Researcher: The surface this nanobody covers, on a NusG domain-containing protein from Myxococcia, is mostly strands with some adjoining loops, mixing hydrophobic and charged side chains. Both chains are numbered sequentially, with no antibody scheme.

Target: MRFLFWLTFVVGTVSFGYYKYTSYQKYQRELERPYWGSYIYKDVLKIENLRKTKKIHMTLMPGMRAHIKIETIAMGIRGVEESKQDWSVDKGQLTIFSPFAGWLKCHKTKKGLRCKRSVDIFVFRKINKKAKLELLDDD

Starting nanobody: QVQLQESGGGLVQAGGSLRLSCVASGRTISGDLMVWFRQAPGKERKFVAAIKKGKKSYAESVKGRFTISRDNAKNTVHLQMNSLKPEDTAVYYCHSENLLTGDNYWGKGTQVTVSS

Modeller: Every structure and change in binding here is predicted rather than measured. At the start, the binder's CDR1, CDR2 and framework cover target L50, N49 and I77, while CDR3 runs past target K54 and reaches R117.

Researcher: What comes of K to Q at position 53, S to V at 57 and T to S at 101?

Modeller: The modelled interface improves, making this the running best. In CDR2, V57 trades a hydrogen bond to target N49's backbone for packing against target N49, L50 and M75, plausibly a better match for that greasy patch. Q53 still meets target I77, and S101 leaves target F100. No swap earns the credit alone.

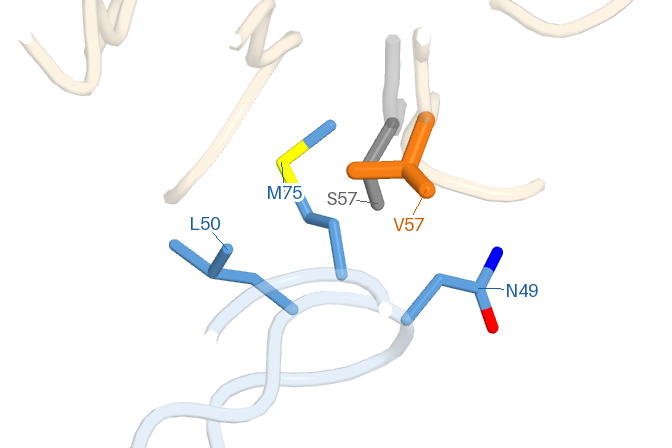
S to V at 57 beside target N49, L50 and M75, with the old side chain gray, the new orange and the target blue. Dashes in these pictures mark polar contacts in a single prediction; some don't hold up in repeat predictions, and the text doesn't count them.

Researcher: And I to T at position 51, Y to W at 58, L to N at 99 and S to M at 101?

Modeller: Predicted affinity decreases. N99 hydrogen-bonds to target T72, and M101 reaches target I56 and L104, but the backbone bond to target R117 goes and binder L100 leaves target I70 and V80. Those losses may outweigh the gains. Contacts at binder 51 and 58 are unchanged.

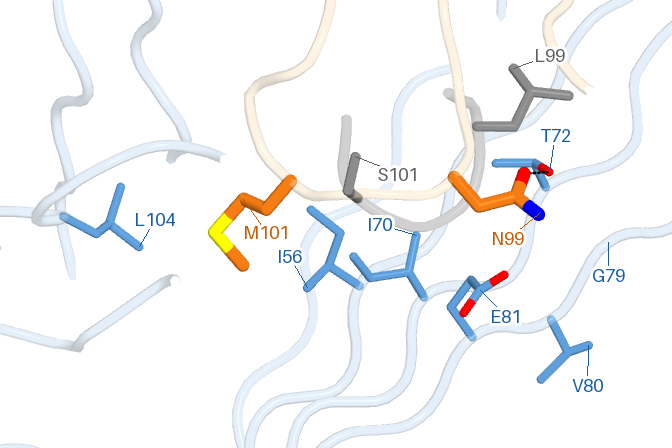
S to M at 101 and L to N at 99 near target I56, T72 and L104, with the old binder laid onto the new pose.

Researcher: What about T to S at position 28, K to Y at 52 and K to T at 56?

Modeller: Predicted affinity holds about level, so the running best stays. Y52 adds target A74 to the M75 and I77 that lysine already met, without evident benefit. Binder 28 is off the interface and 56 only grazes it.

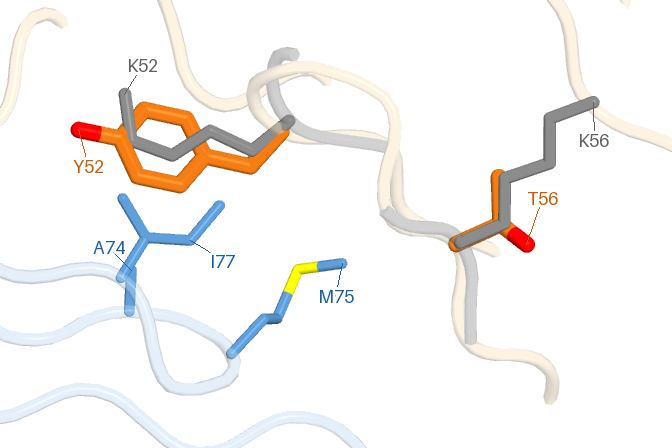
K to Y at 52 and K to T at 56, with target A74, M75 and I77.

Researcher: Take K to T at position 56, L to F at 100 and S to T at 101.

Modeller: The modelled interface is essentially no better or worse. The ring at 100 extends leucine's reach to target T72, G79 and F100, and T101 packs and hydrogen-bonds with target F100. Broader contact need not mean a better fit.

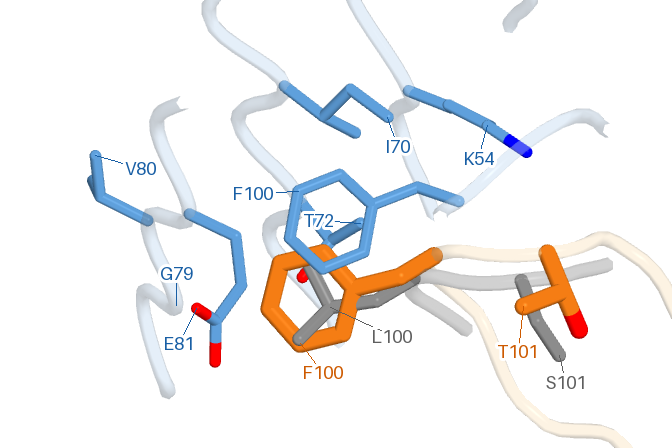
L to F at 100 and S to T at 101 among target T72, G79, E81 and F100.

Researcher: How about K to T at position 55, E to I at 97, L to M at 99 and L to I at 100?

Modeller: Predicted affinity decreases sharply, and the binder has no reliable placement, so new contacts cannot be read. Isoleucine cannot keep E97's salt bridge to target K52, which is one possible cause.

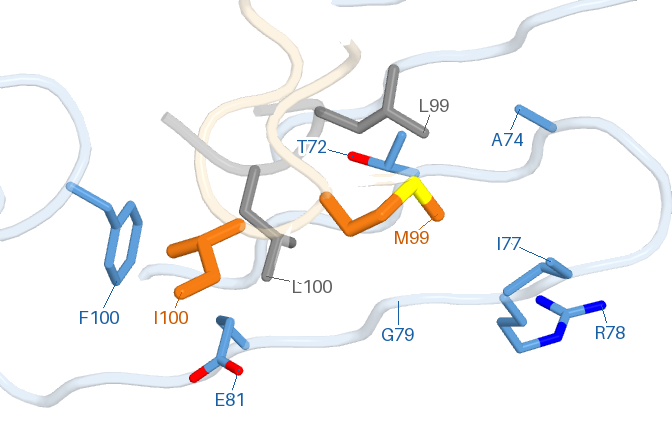
L to I at 100 and L to M at 99 near target T72, G79 and E81.

Researcher: V to I at position 57, E to Q at 97, L to P at 99 and S to D at 101?

Modeller: These are expected to hurt badly, and the pose is again uncertain. Glutamine removes the charge facing target K52, while proline, replacing a leucine against target T72, may distort CDR3.

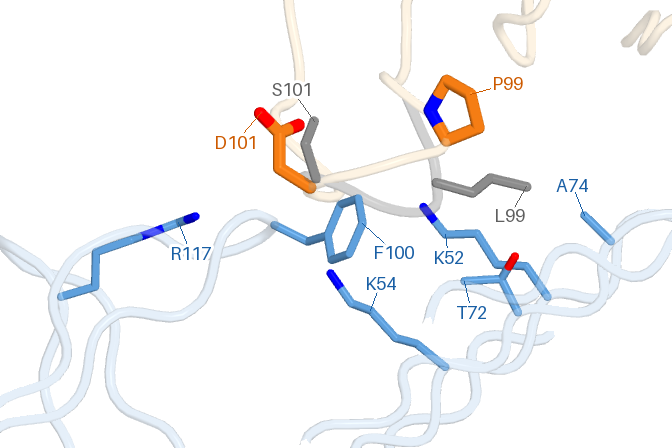
S to D at 101 and L to P at 99 near target K54, T72 and R117, laid onto the earlier pose.

Researcher: What of L to I at position 33, A to N at 50 and E to P at 97?

Modeller: The modelled interface deteriorates severely, with no trustworthy pose. Binder L33 and A50 both lay against target L50, where a polar asparagine may sit poorly. All the mutants losing E97 collapse, which suggests its charge matters, though each carries other swaps.

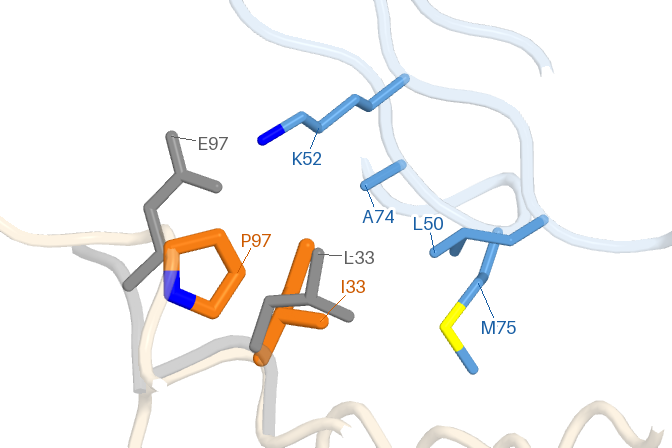
E to P at 97 and L to I at 33 near target L50 and K52, laid onto the earlier pose.

Researcher: Consider T to S at position 28, K to Y at 52 and G to M at 102.

Modeller: Predicted affinity increases, and all three enter the running best. Glycine only brushed target K54, whereas M102 settles among target I56, A101, L104, F122 and F124. The other two swaps appeared earlier in a neutral mutant, so covering this hydrophobic patch is the likeliest source of the gain.

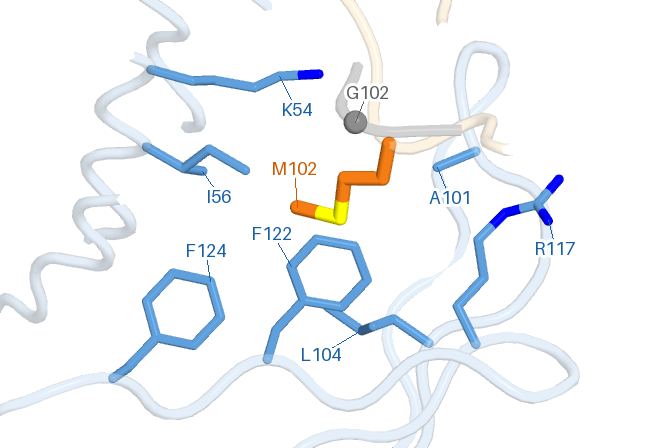
G to M at 102 among target I56, A101, L104, F122 and F124, with the old binder laid onto the new pose.

Researcher: Then V to D at position 35, L to T at 99, L to A at 100 and S to G at 101?

Modeller: The combination is expected to hurt. In CDR1, D35 puts a charge where valine packed against target L50. The shorter T99 and A100 give up target K52, G79 and V80, and G101 leaves target F100. Thinner packing is a plausible cause.

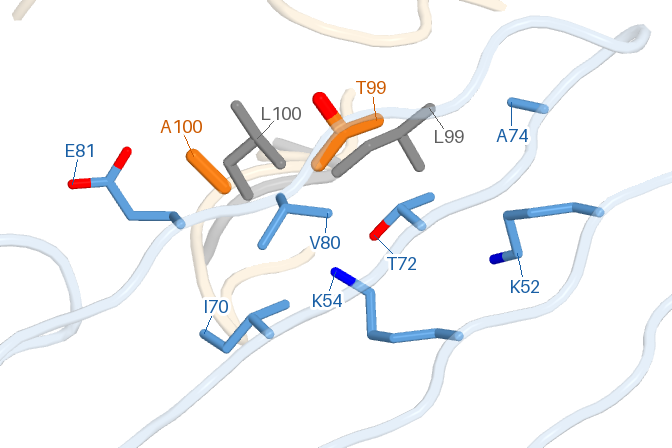
L to T at 99 and L to A at 100 beside target K52, T72, V80 and E81.

Researcher: What happens with A to W at position 50, Y to W at 52 and D to Y at 103?

Modeller: Predicted affinity decreases steeply. Y103 packs against target F100, A101 and R117 but forfeits aspartate's salt bridge to that arginine. W50 adds target M75, while W52 keeps only target I77 and framework F47 leaves target L50, perhaps through crowding.

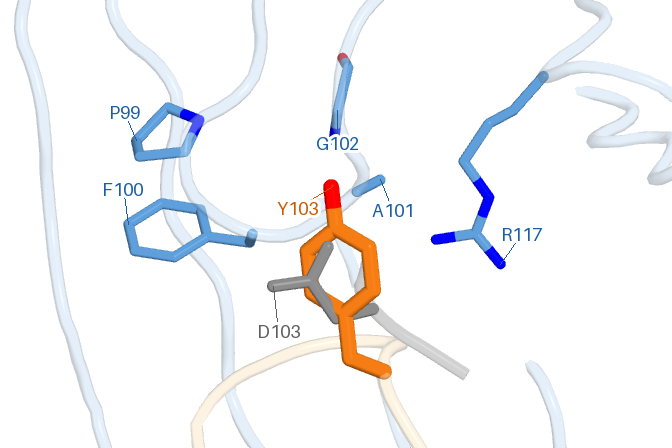
D to Y at 103 with target F100, A101 and R117.

Researcher: And Y to F at position 52, K to S at 55, Y to D at 58 and S to L at 101?

Modeller: The modelled interface deteriorates greatly. F52 keeps tyrosine's contacts, and L101 still meets target F100, though without the hydrogen bond. S55 loses lysine's hold on target M75 and I77, and D58 loses the backbone bond to target N49, so a loosened CDR2 may be responsible.

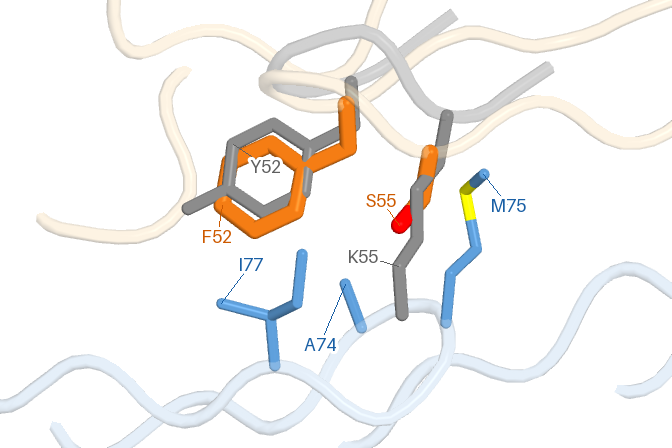
Y to F at 52 and K to S at 55 beside target A74, M75 and I77.

Researcher: Take L to W at position 100, M to W at 102 and N to H at 104.

Modeller: Predicted affinity decreases. Both tryptophans touch more of the target, but binder N98 loses its backbone bond to target K54, as L99 gains one, and binder K55 loses its bond to target M75. H104 makes no steady contact. The large rings may shift the fit.

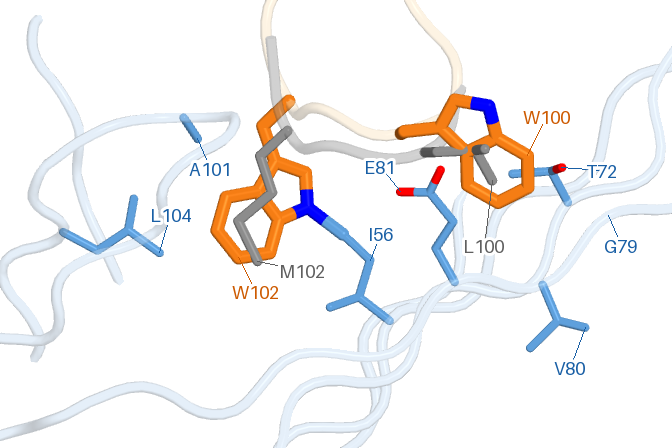
M to W at 102 and L to W at 100 with target I56, T72, E81 and L104.

Researcher: L to A at position 33, A to T at 59 and N to L at 104?

Modeller: These are expected to hurt a great deal. A33 and L104 give up only glancing contacts, T59 gains a hydrogen bond to target E48, and binder A50 leaves target L50. The contacts do not explain so large a drop.

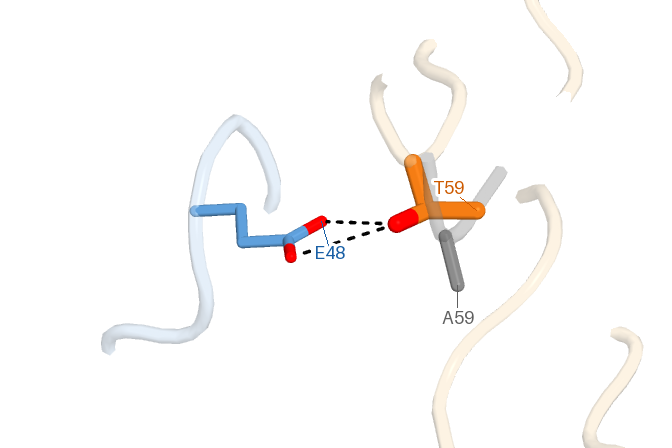
A to T at 59 beside target E48.

Researcher: What about K to T at position 56, V to I at 57, S to T at 101 and M to G at 102?

Modeller: The modelled interface deteriorates markedly. I57 keeps valine's partners and T101 still meets target F100, but G102 vacates the patch around target I56 and F122, and binder E97 loses a salt bridge to target K54. This supports a major role for M102.

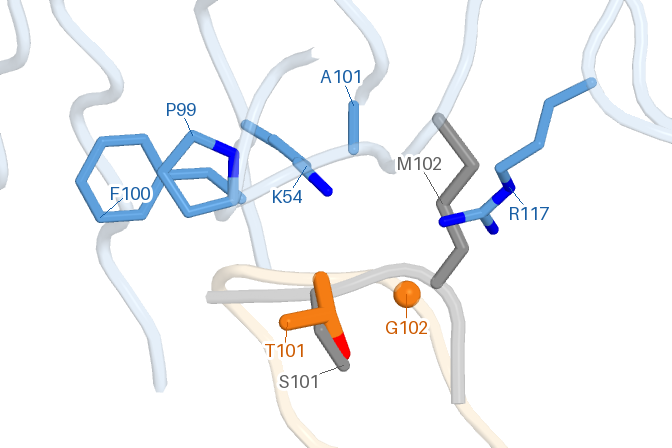
M to G at 102 and S to T at 101 near target K54, F100 and R117, with the old binder laid onto the new pose.

Researcher: And K to T at position 56, V to L at 57, L to F at 100 and S to T at 101?

Modeller: Predicted affinity decreases. Binder F100 adds target I70 and T72, but T101 lacks serine's hydrogen bonds and binder A50 leaves target L50. Without L57, these swaps were neutral on an earlier running best, so leucine may be too bulky, though the background also differs.

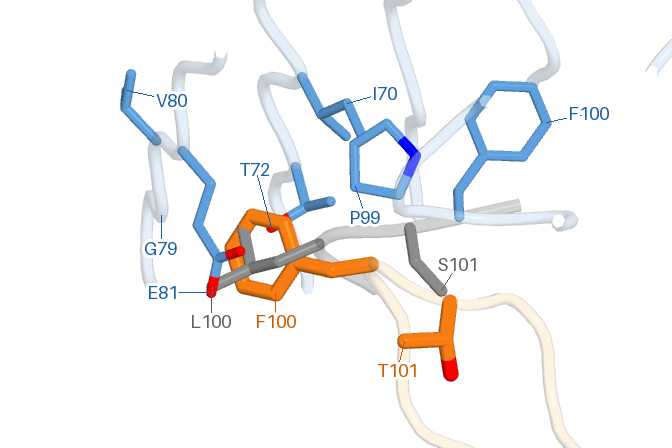
L to F at 100 and S to T at 101 among target I70, T72, E81 and F100.

Researcher: How do L to M at position 33, V to F at 57 and Y to F at 58 fare?

Modeller: They are expected to hurt considerably. M33 remains peripheral and F57 meets valine's partners, but F58 loses the backbone bond to target N49 and binder A50 again leaves target L50. The ring at 57 may push CDR2 outward.

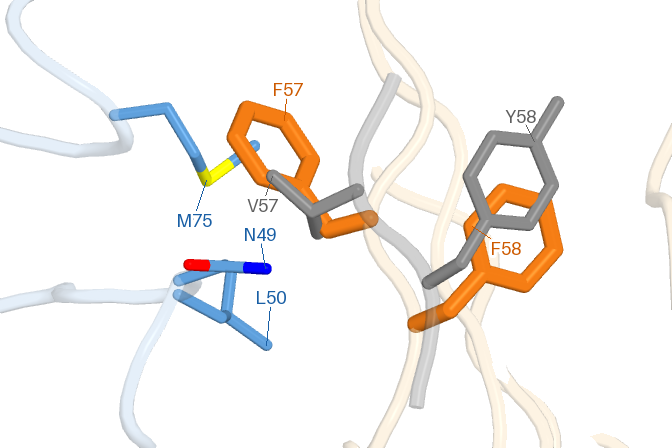
V to F at 57 and Y to F at 58 beside target N49, L50 and M75.

Researcher: Consider G to T at position 31, M to V at 34, K to T at 56 and S to G at 101.

Modeller: The modelled interface improves, giving a new running best with all four swaps. G101 leaves target F100 but keeps its backbone bond to target K54, and binder L99 gains one too, although binder E97 nears the like-charged target D43. The other swaps make little or no contact. Glycine may help CDR3 settle, but it also appeared in a losing mutant, so the cause is unclear.

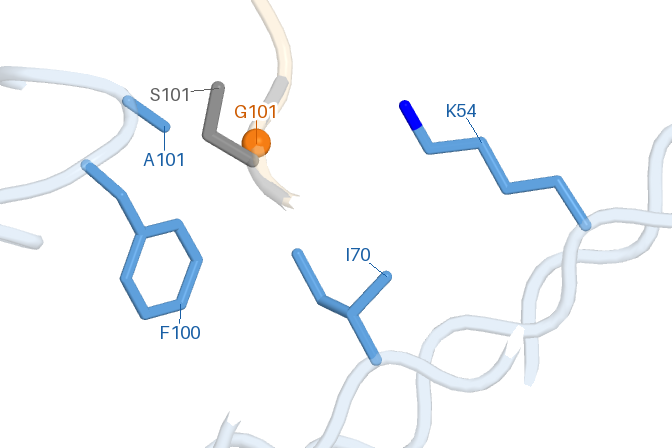
S to G at 101 with target K54, F100 and A101.

Researcher: What of L to F at position 100, M to F at 102 and N to Q at 104?

Modeller: Predicted affinity is about unchanged, and the running best stands. The rings add target I70, T72, R117 and F124, and Q104 stays against target D120. Binder L99 loses its hold on target K54 and T72, perhaps cancelling the gain.

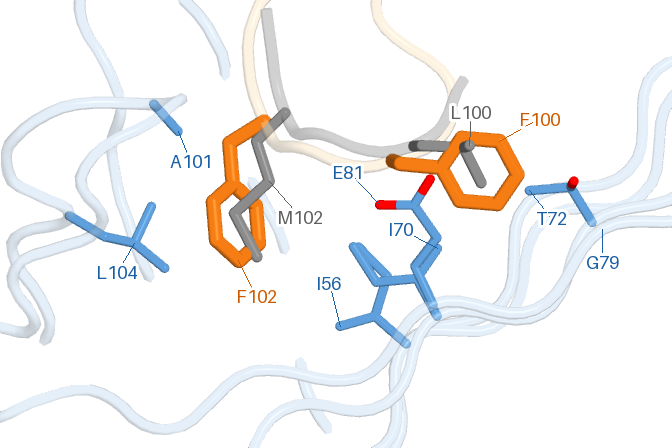
M to F at 102 and L to F at 100 among target I56, I70, T72 and L104.

Researcher: Which design is best overall?

Modeller: The one carrying S28, T31, V34, Y52, Q53, T56, V57, G101 and M102. Its modelled interface is confident and far better than the starting one.

Its sequence is: QVQLQESGGGLVQAGGSLRLSCVASGRSISTDLVVWFRQAPGKERKFVAAIYQGKTVYAESVKGRFTISRDNAKNTVHLQMNSLKPEDTAVYYCHSENLLGMDNYWGKGTQVTVSS

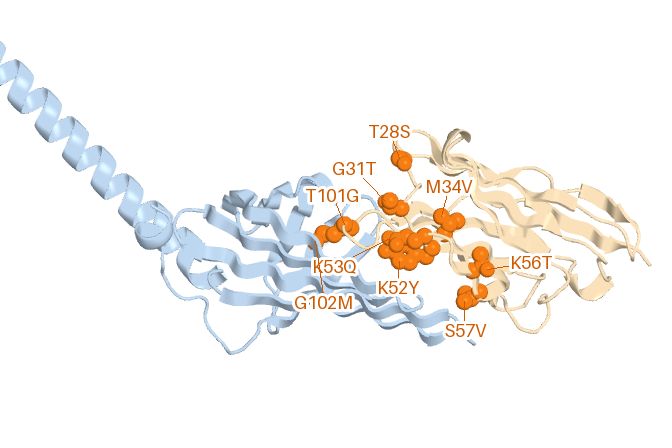
The final complex, target pale blue and binder pale orange, with side chains that differ from the start as orange spheres.

Researcher: So what does this target want from a binder?

Modeller: The predictions favor two hydrophobic anchors. Binder M102 covers target I56, A101, L104 and F122, while compact V35, A50 and V57 join framework F47 around target L50. Beside them, binder Y52 and K55 lie against target I77.

Between the anchors, they favor CDR3 backbone bonds to target K54, leucines at binder 99 and 100, and glycine or serine at 101. Acidic E97 pairs with target K52 and K54, and D103 with target R117.

Though the swaps come in groups, the predictions argue against losing those acids, emptying position 102, or putting polar or bulky side chains beside target L50. Larger rings in CDR3 add contact without any predicted gain.